The target is 6-O-methylguanine DNA methyltransferase, DNA binding domain protein, from bacteria.

Target sequence: MAVDIASFRKDVYSIVASIPRGRVLSYGQVAWLTGHPTHCRLVGSVLHGAAESDGLPCHRVVNSAGRTVPGWQEQRRLLEAEGITFRPNGCVDMKKWQWKLE

Starting minibinder sequence: DRVDMDEGELRRLEREVEETFRKFRREMSKHSSAIARADARNGRRARQIAVDALKEYRRQKTRHSAHMFLVFVELFLSLVKETLRQYQ

Structure prediction before any mutation:
């Protein structure tokens, strides 16, 4: 089934806009929430192109291990400013900070 | 695109949407202060996103549009719960 990219982008933006300060989601969680659980890479692609003028908290999305985007040094600082802690391996402590959705 | 649900599945989904909508309305009224705090911090996106998703479901009546409405209400409720914890 082909994914409607415009609809998918809107859904991803809306999900990410909903992440509260001090919590993170994984790319896989975002994909799953859109109803397209196999499209986690497309989530990353969509968020890479997101405009900061929308105030979208893209820094609150990490991979399933809690790894931040390579080369985006500000992401860790933004997350730490929200009280999020990192493990010694450089990943977000997902056990503590992953948003547990009901 | 097309709804591919049988009649029973569609009725169950519509019942779930209606129950979720009643819960959403109740929680919006009940937690107005927490919603205002969340709106100030993150904007009003979560509540309005859920409202818009319901409108889209009513227009389309598709499995996907229903799914997104249920998702956005759940995210809204989780945001309210998280906000209450943070500012207790």
């Amino acid at each position: 089934m082909a994914v409607d990219i415009a609809s998918f982008r809107k859904d991803v933006y809306s999900i990410v806009a909903s992440i509260p300060r001090g919590r993170v989601l994984s790319y896989g969680q975002v994909a799953w929430l859109t109803g397209h659980p196999t499209h986690c890479r497309l989530v990353g692609s969509v968020l890479h192109g997101a405009a900061e003028s929308d105030g979208l908290p893209c820094h609150r999305v990490v991979n399933s291990a809690g790894r931040t985007v390579p080369g985006w040094q500000e992401q860790r600082r933004l997350l730490e400013a929200e009280g999020i802690t990192f493990r010694p391996n450089g990943c977000v402590d997902m056990k503590k900070w992953q948003w547990k959705l009901e | 695109d097309r709804v591919d649900m049988d009649e029973g599945e569609l009725r169950r989904l519509e019942r779930e949407v209606e129950e979720t909508f009643r819960k959403f309305r109740r929680e919006m009224s009940k937690h107005s202060s927490a919603i205002a705090r969340a709106d100030a911090r993150n904007g009003r996106r979560a509540r309005q996103i859920a409202v818009d998703a319901l409108k889209e479901y009513r227009r389309q009546k598709t499995r996907h549009s229903a799914h997104m409405f249920l998702v956005f209400v759940e995210l809204f409720l989780s945001l309210v719960k998280e906000t209450l914890r943070q500012y207790q």

All structures and binding outcomes here are computed rather than measured.

## Mutant 1

With N42→Y + V71→F in the binder, predicted affinity falls sharply. N42, on helix 2, grazes the target's I19–R21 loop, and V71, on helix 3, rests against target L33. The mutant cannot be placed reliably, perhaps because one or both rings lack room. The starting sequence remains the working design.

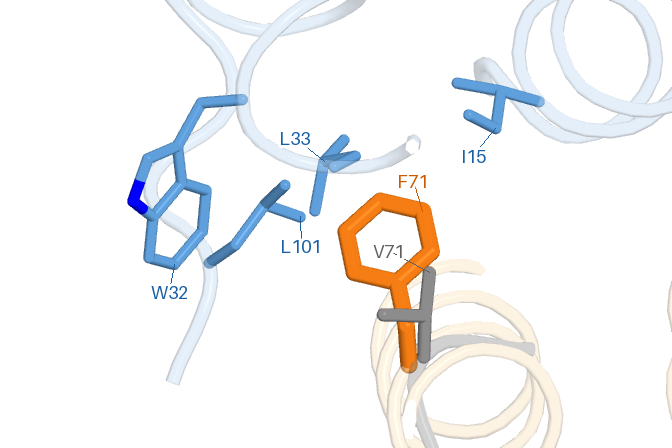
V71→F overlaid on the earlier pose, with the old side chain gray, the new one orange, and target I15, W32, L33 and L101 blue. These views use one predicted model apiece and draw its polar contacts as dashes; the discussion ignores those that don't recur across predictions.

## Mutant 2

N42→Q + L79→F comes out ahead in the prediction. Glutamine, a methylene longer than asparagine, hydrogen-bonds to the backbone of target A17 and I19. On helix 3, F79 covers target P20 as leucine did, and aromatic rings generally pair well with proline. Either mutation could be responsible, and both enter the working design.

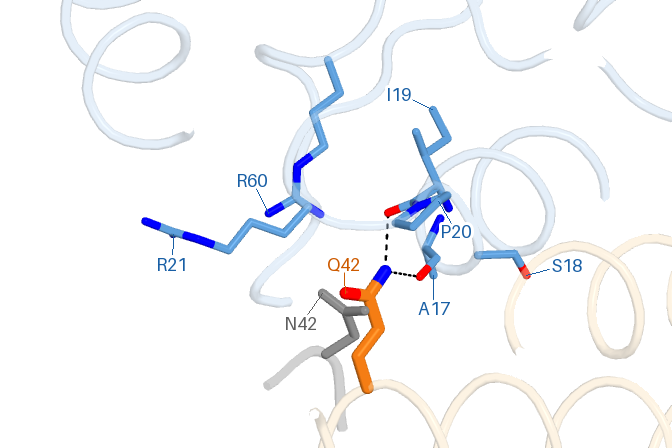
N42→Q beside target A17 through R21 and R60.

## Mutant 3

R85→K lowers predicted affinity and is not kept. Either side chain puts a positive charge from helix 3 near target R23. Binder Q42 loses its hydrogen bond to the target I19 backbone, which may matter, but the local contacts do not explain the decline.

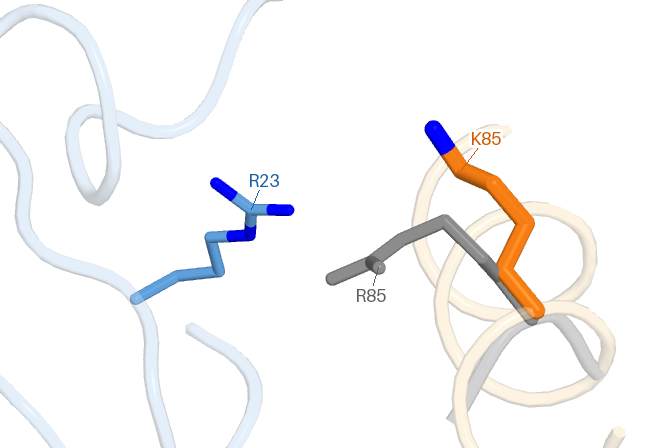
R85→K near target R23.

## Mutant 4

F79→L + R85→K lands far behind the working design in the prediction. L79 still meets target P20, but K85 has no lasting contact, and binder Q86 loses its hydrogen bond to the target R21 backbone. The drop exceeds that for R85→K alone, suggesting that phenylalanine suits this loop better than leucine.

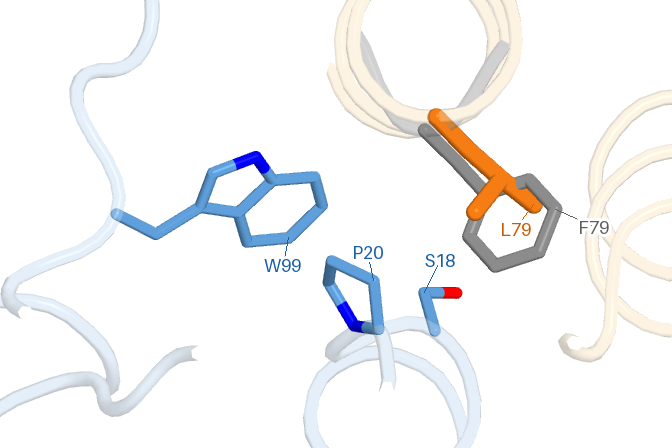
F79→L with target S18, P20 and W99.

## Mutant 5

Predicted affinity falls with I49→Y + F72→M, and neither mutation is retained. On helix 2, Y49 keeps isoleucine's contact with target S14 and adds A17. On helix 3, M72 holds target S14 but gives up I15, which binder M68 now touches. Poorer nonpolar packing at 72 is one possible cause, and tyrosine's bulk is another.

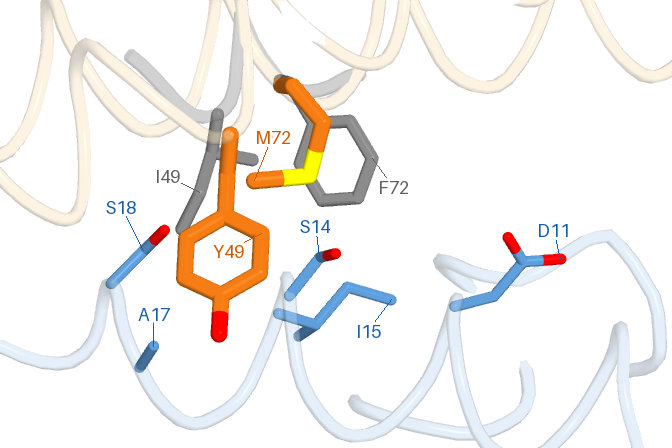
I49→Y + F72→M among target D11, S14, I15, A17 and S18.

## Mutant 6

For I49→R + F79→L, predicted affinity drops steeply, and the pair is discarded. The original residues lie against target S14 and P20, respectively, but the mutant yields no dependable complex. A long, charged arginine may fit poorly at 49, compounding the likely cost of leucine at 79.

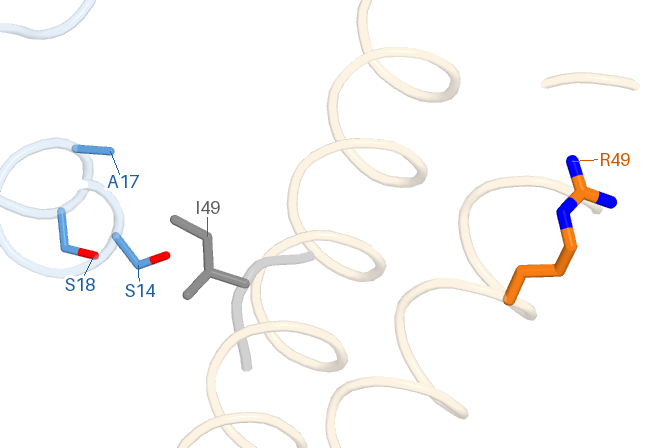
I49→R overlaid on the earlier pose, with target S14, A17 and S18.

## Mutant 7

K23→E leaves predicted affinity essentially unchanged and is not adopted. Neither residue at this helix 1 position engages the target, which probably explains why reversing the charge matters so little.

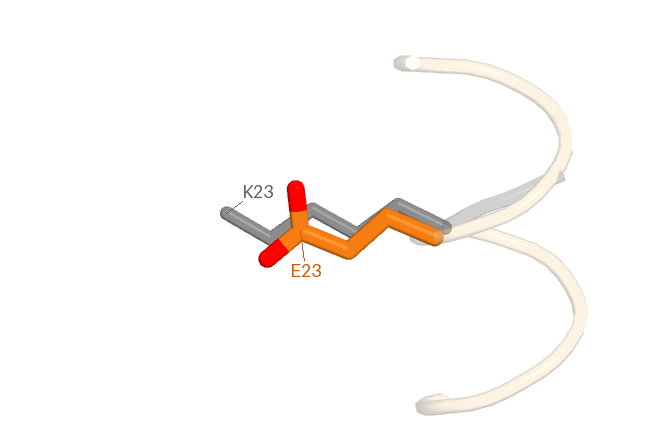
K23→E, with no target residue close enough to draw.

## Mutant 8

S78→G + R85→Q runs about level in the prediction, so the working design stands. Binder S78, on helix 3, lies against target W99, which glycine only skims. Q85 removes a positive charge near target R23, while binder Q86 loses its hydrogen bond to the target R21 backbone. These effects may be small or may cancel.

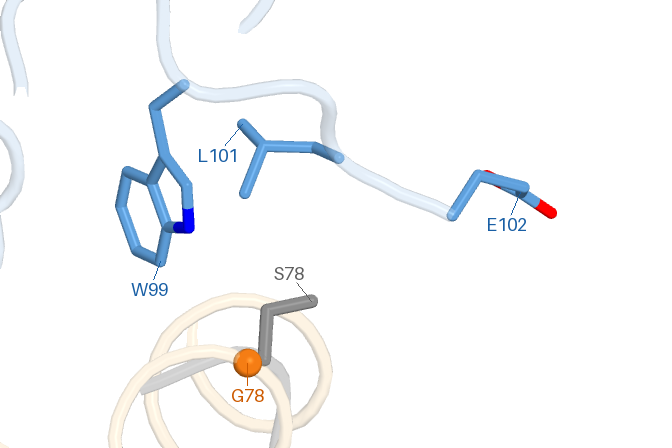
S78→G near target W99, L101 and E102.

## Mutant 9

L75→Y causes a large fall in predicted affinity and is rejected. Leucine, on helix 3, nestles among target I15, S18, W99 and L101, whereas the tyrosine mutant has no convincing placement. This mostly nonpolar pocket probably cannot accommodate a larger, hydroxyl-bearing ring.

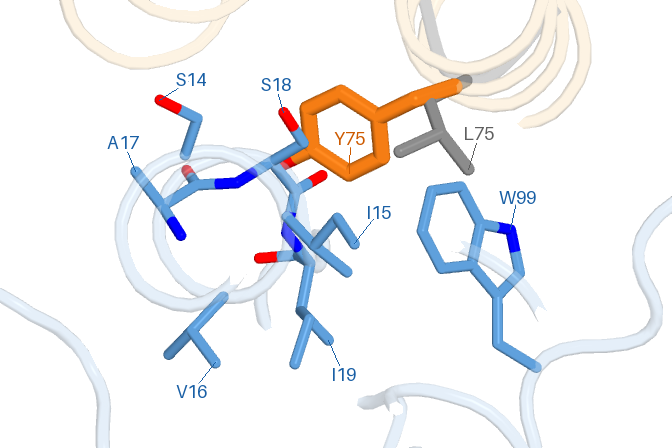
L75→Y overlaid on the earlier pose, with target S14 through I19 and W99.

## Mutant 10

With F72→L + E74→Q, predicted affinity rises. L72 preserves phenylalanine's contacts with target S14 and I15, and binder M68 now reaches I15 too. Nearby on helix 3, E74 brushes target E102, while Q74 brushes target L101. A closer nonpolar fit or less repulsion between acids could explain the gain. Both mutations join the working design.

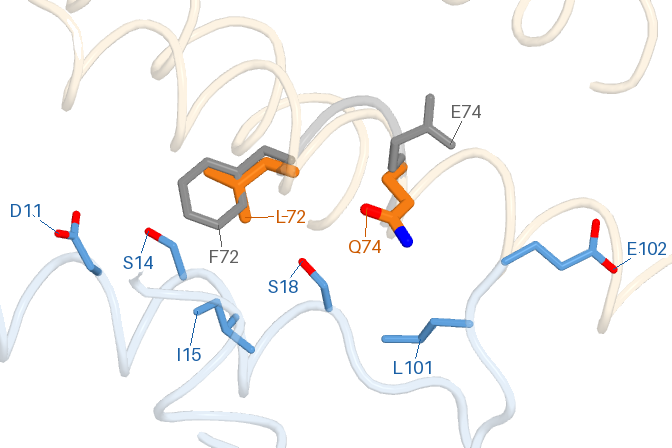
F72→L + E74→Q with target D11, S14, I15, S18, L101 and E102.

## Mutant 11

H64→Y + S78→L comes out far behind in the prediction and is dropped. On helix 3, Y64 hydrogen-bonds to target D11 as histidine did, also leaning on it and bonding to the target T34 backbone. L78 contacts target L101 as well as W99. However, binder R45 loses its bond to the target G55 backbone, and binder H67 no longer rests on target G35. The added bulk may shift the binder despite the local gains.

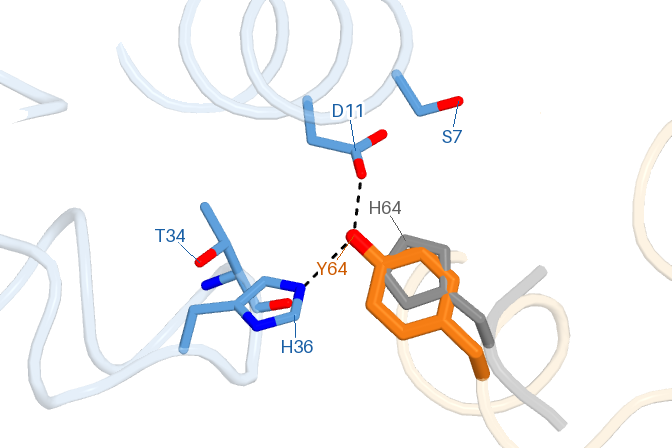
H64→Y among target S7, D11, T34 and H36.

## Mutant 12

Predicted affinity holds roughly steady with R45→V + E56→K, both on helix 2, and neither is kept. Valine gives up arginine's hydrogen bonds to the backbone of target D54 and G55 and scarcely reaches target A17. Position 56 trades a marginal contact with target K10 for equally faint ones with S7 and D11. A new salt bridge between binder D39 and target R21 may compensate.

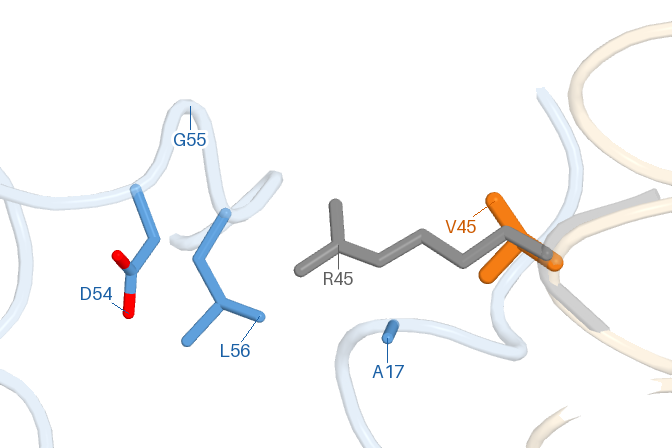
R45→V with target A17, D54, G55 and L56.

## Mutant 13

I35→V raises predicted affinity and is carried forward. Isoleucine at this helix 2 position has no stable contact, but valine settles against target R21. That arginine also gains a salt bridge with binder D39 and a hydrogen bond from binder Q86. The smaller side chain plausibly lets these partners draw together.

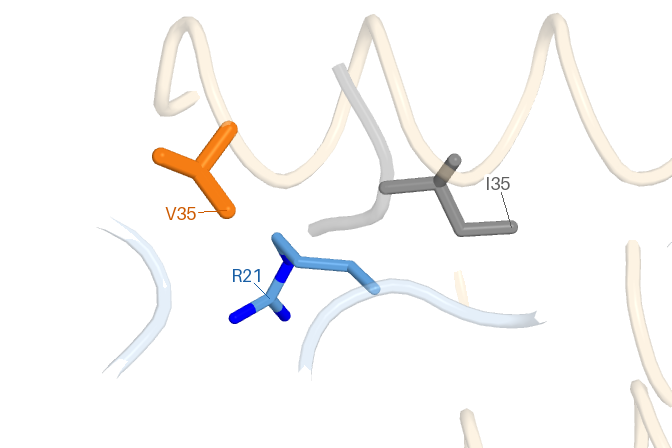
I35→V beside target R21, with the old binder overlaid on the new pose.

## Mutant 14

E56→D + R85→K roughly ties with the working design in the prediction and is set aside. D56 turns a glancing contact with target K10 into a salt bridge, and K85 no longer stays near target R23. Binder S78 hydrogen-bonds to target W99, binder E82 shifts its packing from target R23 to W99, and binder Q86 loses a hydrogen bond to target R21. Gains and losses may balance.

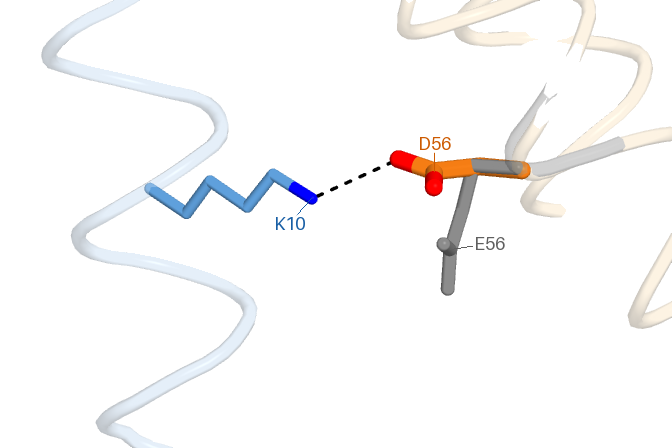
E56→D near target K10.

## Mutant 15

E9→Y + F21→A makes little difference to predicted affinity, and the working design stays. Both positions lie on helix 1 and lack persistent target contacts before and after, consistent with that helix sitting outside the interface.

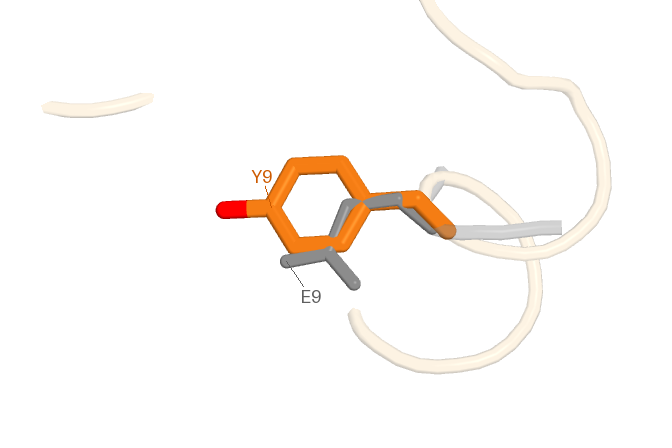
E9→Y, with no target residue near enough to show.

## Mutant 16

After R85→F, predicted affinity is about the same, so arginine stays. The like charge near target R23 disappears, while target W99 gains a hydrogen bond from binder S78 and contact with binder E82. The apparent repulsion therefore seems to cost little.

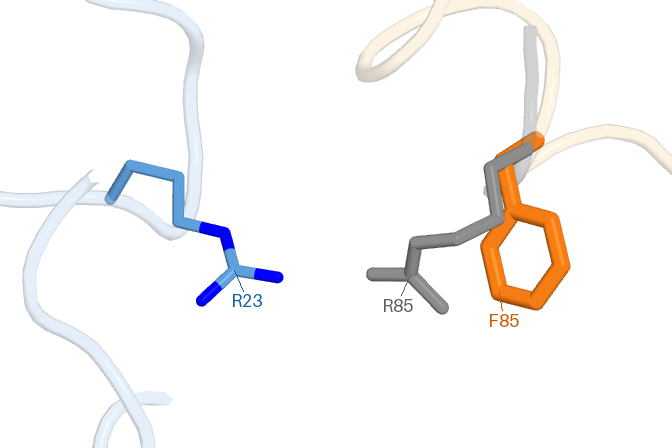
R85→F near target R23.

## Mutant 17

R85→E + Y87→F finishes about even in the prediction and is not retained. Glutamate could attract target R23 but forms no lasting pair, and either ring at 87, near the end of helix 3, only grazes target R21. Binder S78 and E82 again add contacts with target W99, without evident benefit.

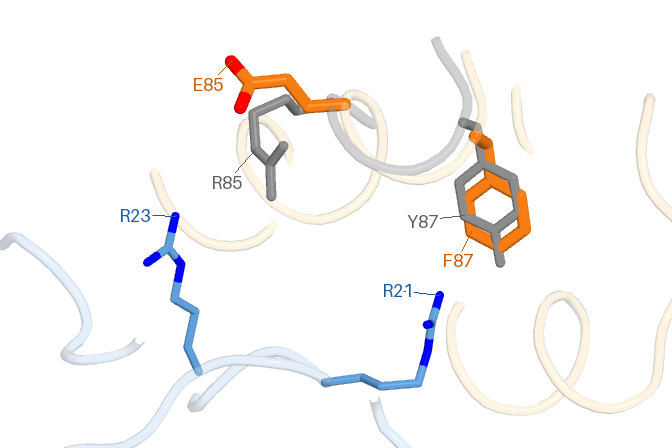
R85→E + Y87→F with target R21 and R23.

## Mutant 18

H67→N hardly moves predicted affinity, and histidine remains. H67, on helix 3, rests on target G35 and hydrogen-bonds to the backbone of target L33 and G35, whereas asparagine sustains none of this. These bonds may be worth little more than the bonds to water that could replace them.

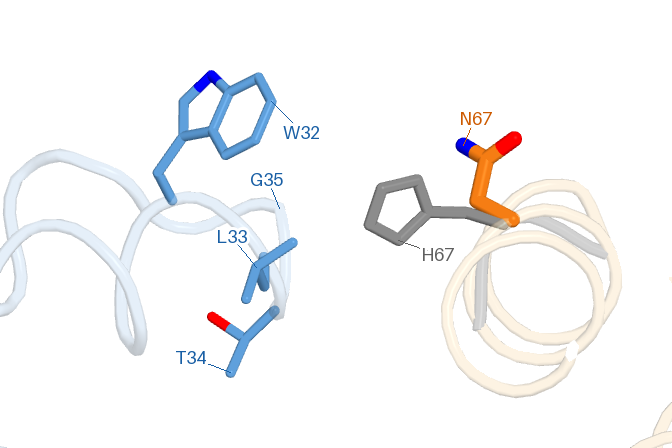
H67→N beside target W32, L33, T34 and G35.

## Mutant 19

With F79→I + Q86→M, predicted affinity is nearly unaltered, and neither mutation is adopted. F79 touches target P20 and W99 in the working design, while I79 touches S18 and P20. M86 replaces glutamine's hydrogen bonds to target R21 with packing, and binder Q42 loses a hydrogen bond to target R60. The new packing may offset the losses.

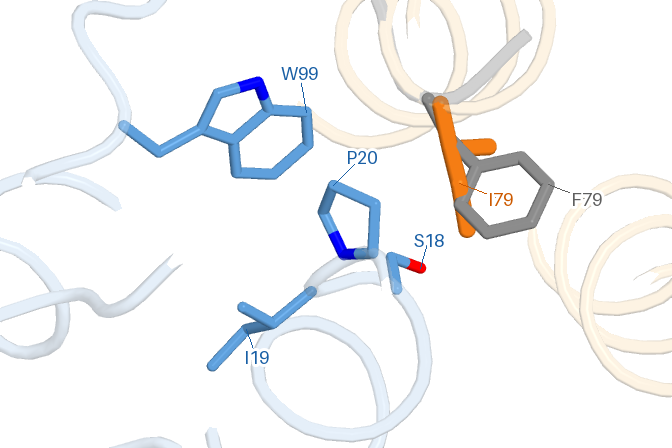
F79→I with target S18, I19, P20 and W99.

## Final design

The best design carries I35→V + N42→Q + F72→L + E74→Q + L79→F. It comes out far ahead of the start in the prediction, with a confidently modelled interface.

Final sequence: DRVDMDEGELRRLEREVEETFRKFRREMSKHSSAVARADARQGRRARQIAVDALKEYRRQKTRHSAHMFLVLVQLFLSFVKETLRQYQ

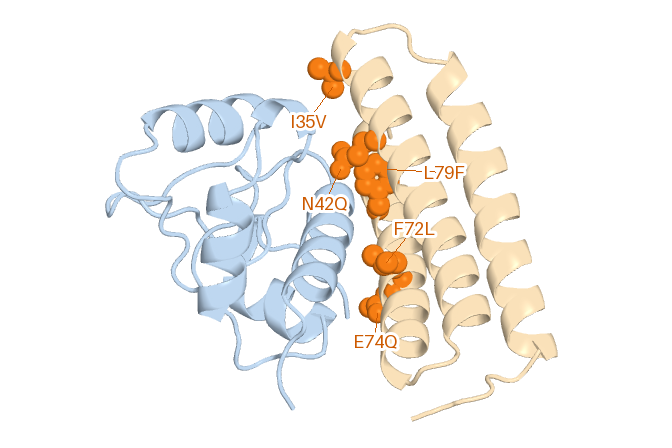
The final complex, with the target pale blue, the binder pale orange, and side chains that differ from the start as orange spheres.

## What the predictions favor

The predictions favor a nonpolar stripe on binder helix 3, with M68, V71, L72 and L75 covering the target surface around I15, L33, W99 and L101. Leucine is strongly preferred to tyrosine at 75. Against target P20, phenylalanine at 79 appears better than leucine, although isoleucine is tolerated alongside M86.

Around this core, the favored binder has a small V35 and an acidic D39 at target R21, Q42 reaching the backbone of target A17 and I19, and E82 paired with target R23. It retains I49 against target S14 and H64 bonded to target D11. Binder positions 45, 56 and 67 and the tested helix 1 sites appear more permissive, and removing the charge at 85 brings no clear gain.

The predictions argue against lysine alone at 85 and, above all, against extra bulk at 75. Paired mutations that include aromatics at 42, 49, 64 or 71, arginine at 49 or leucine at 78 also fare poorly, though their individual effects are unresolved. Close fit appears to matter more to predicted affinity than additional contacts.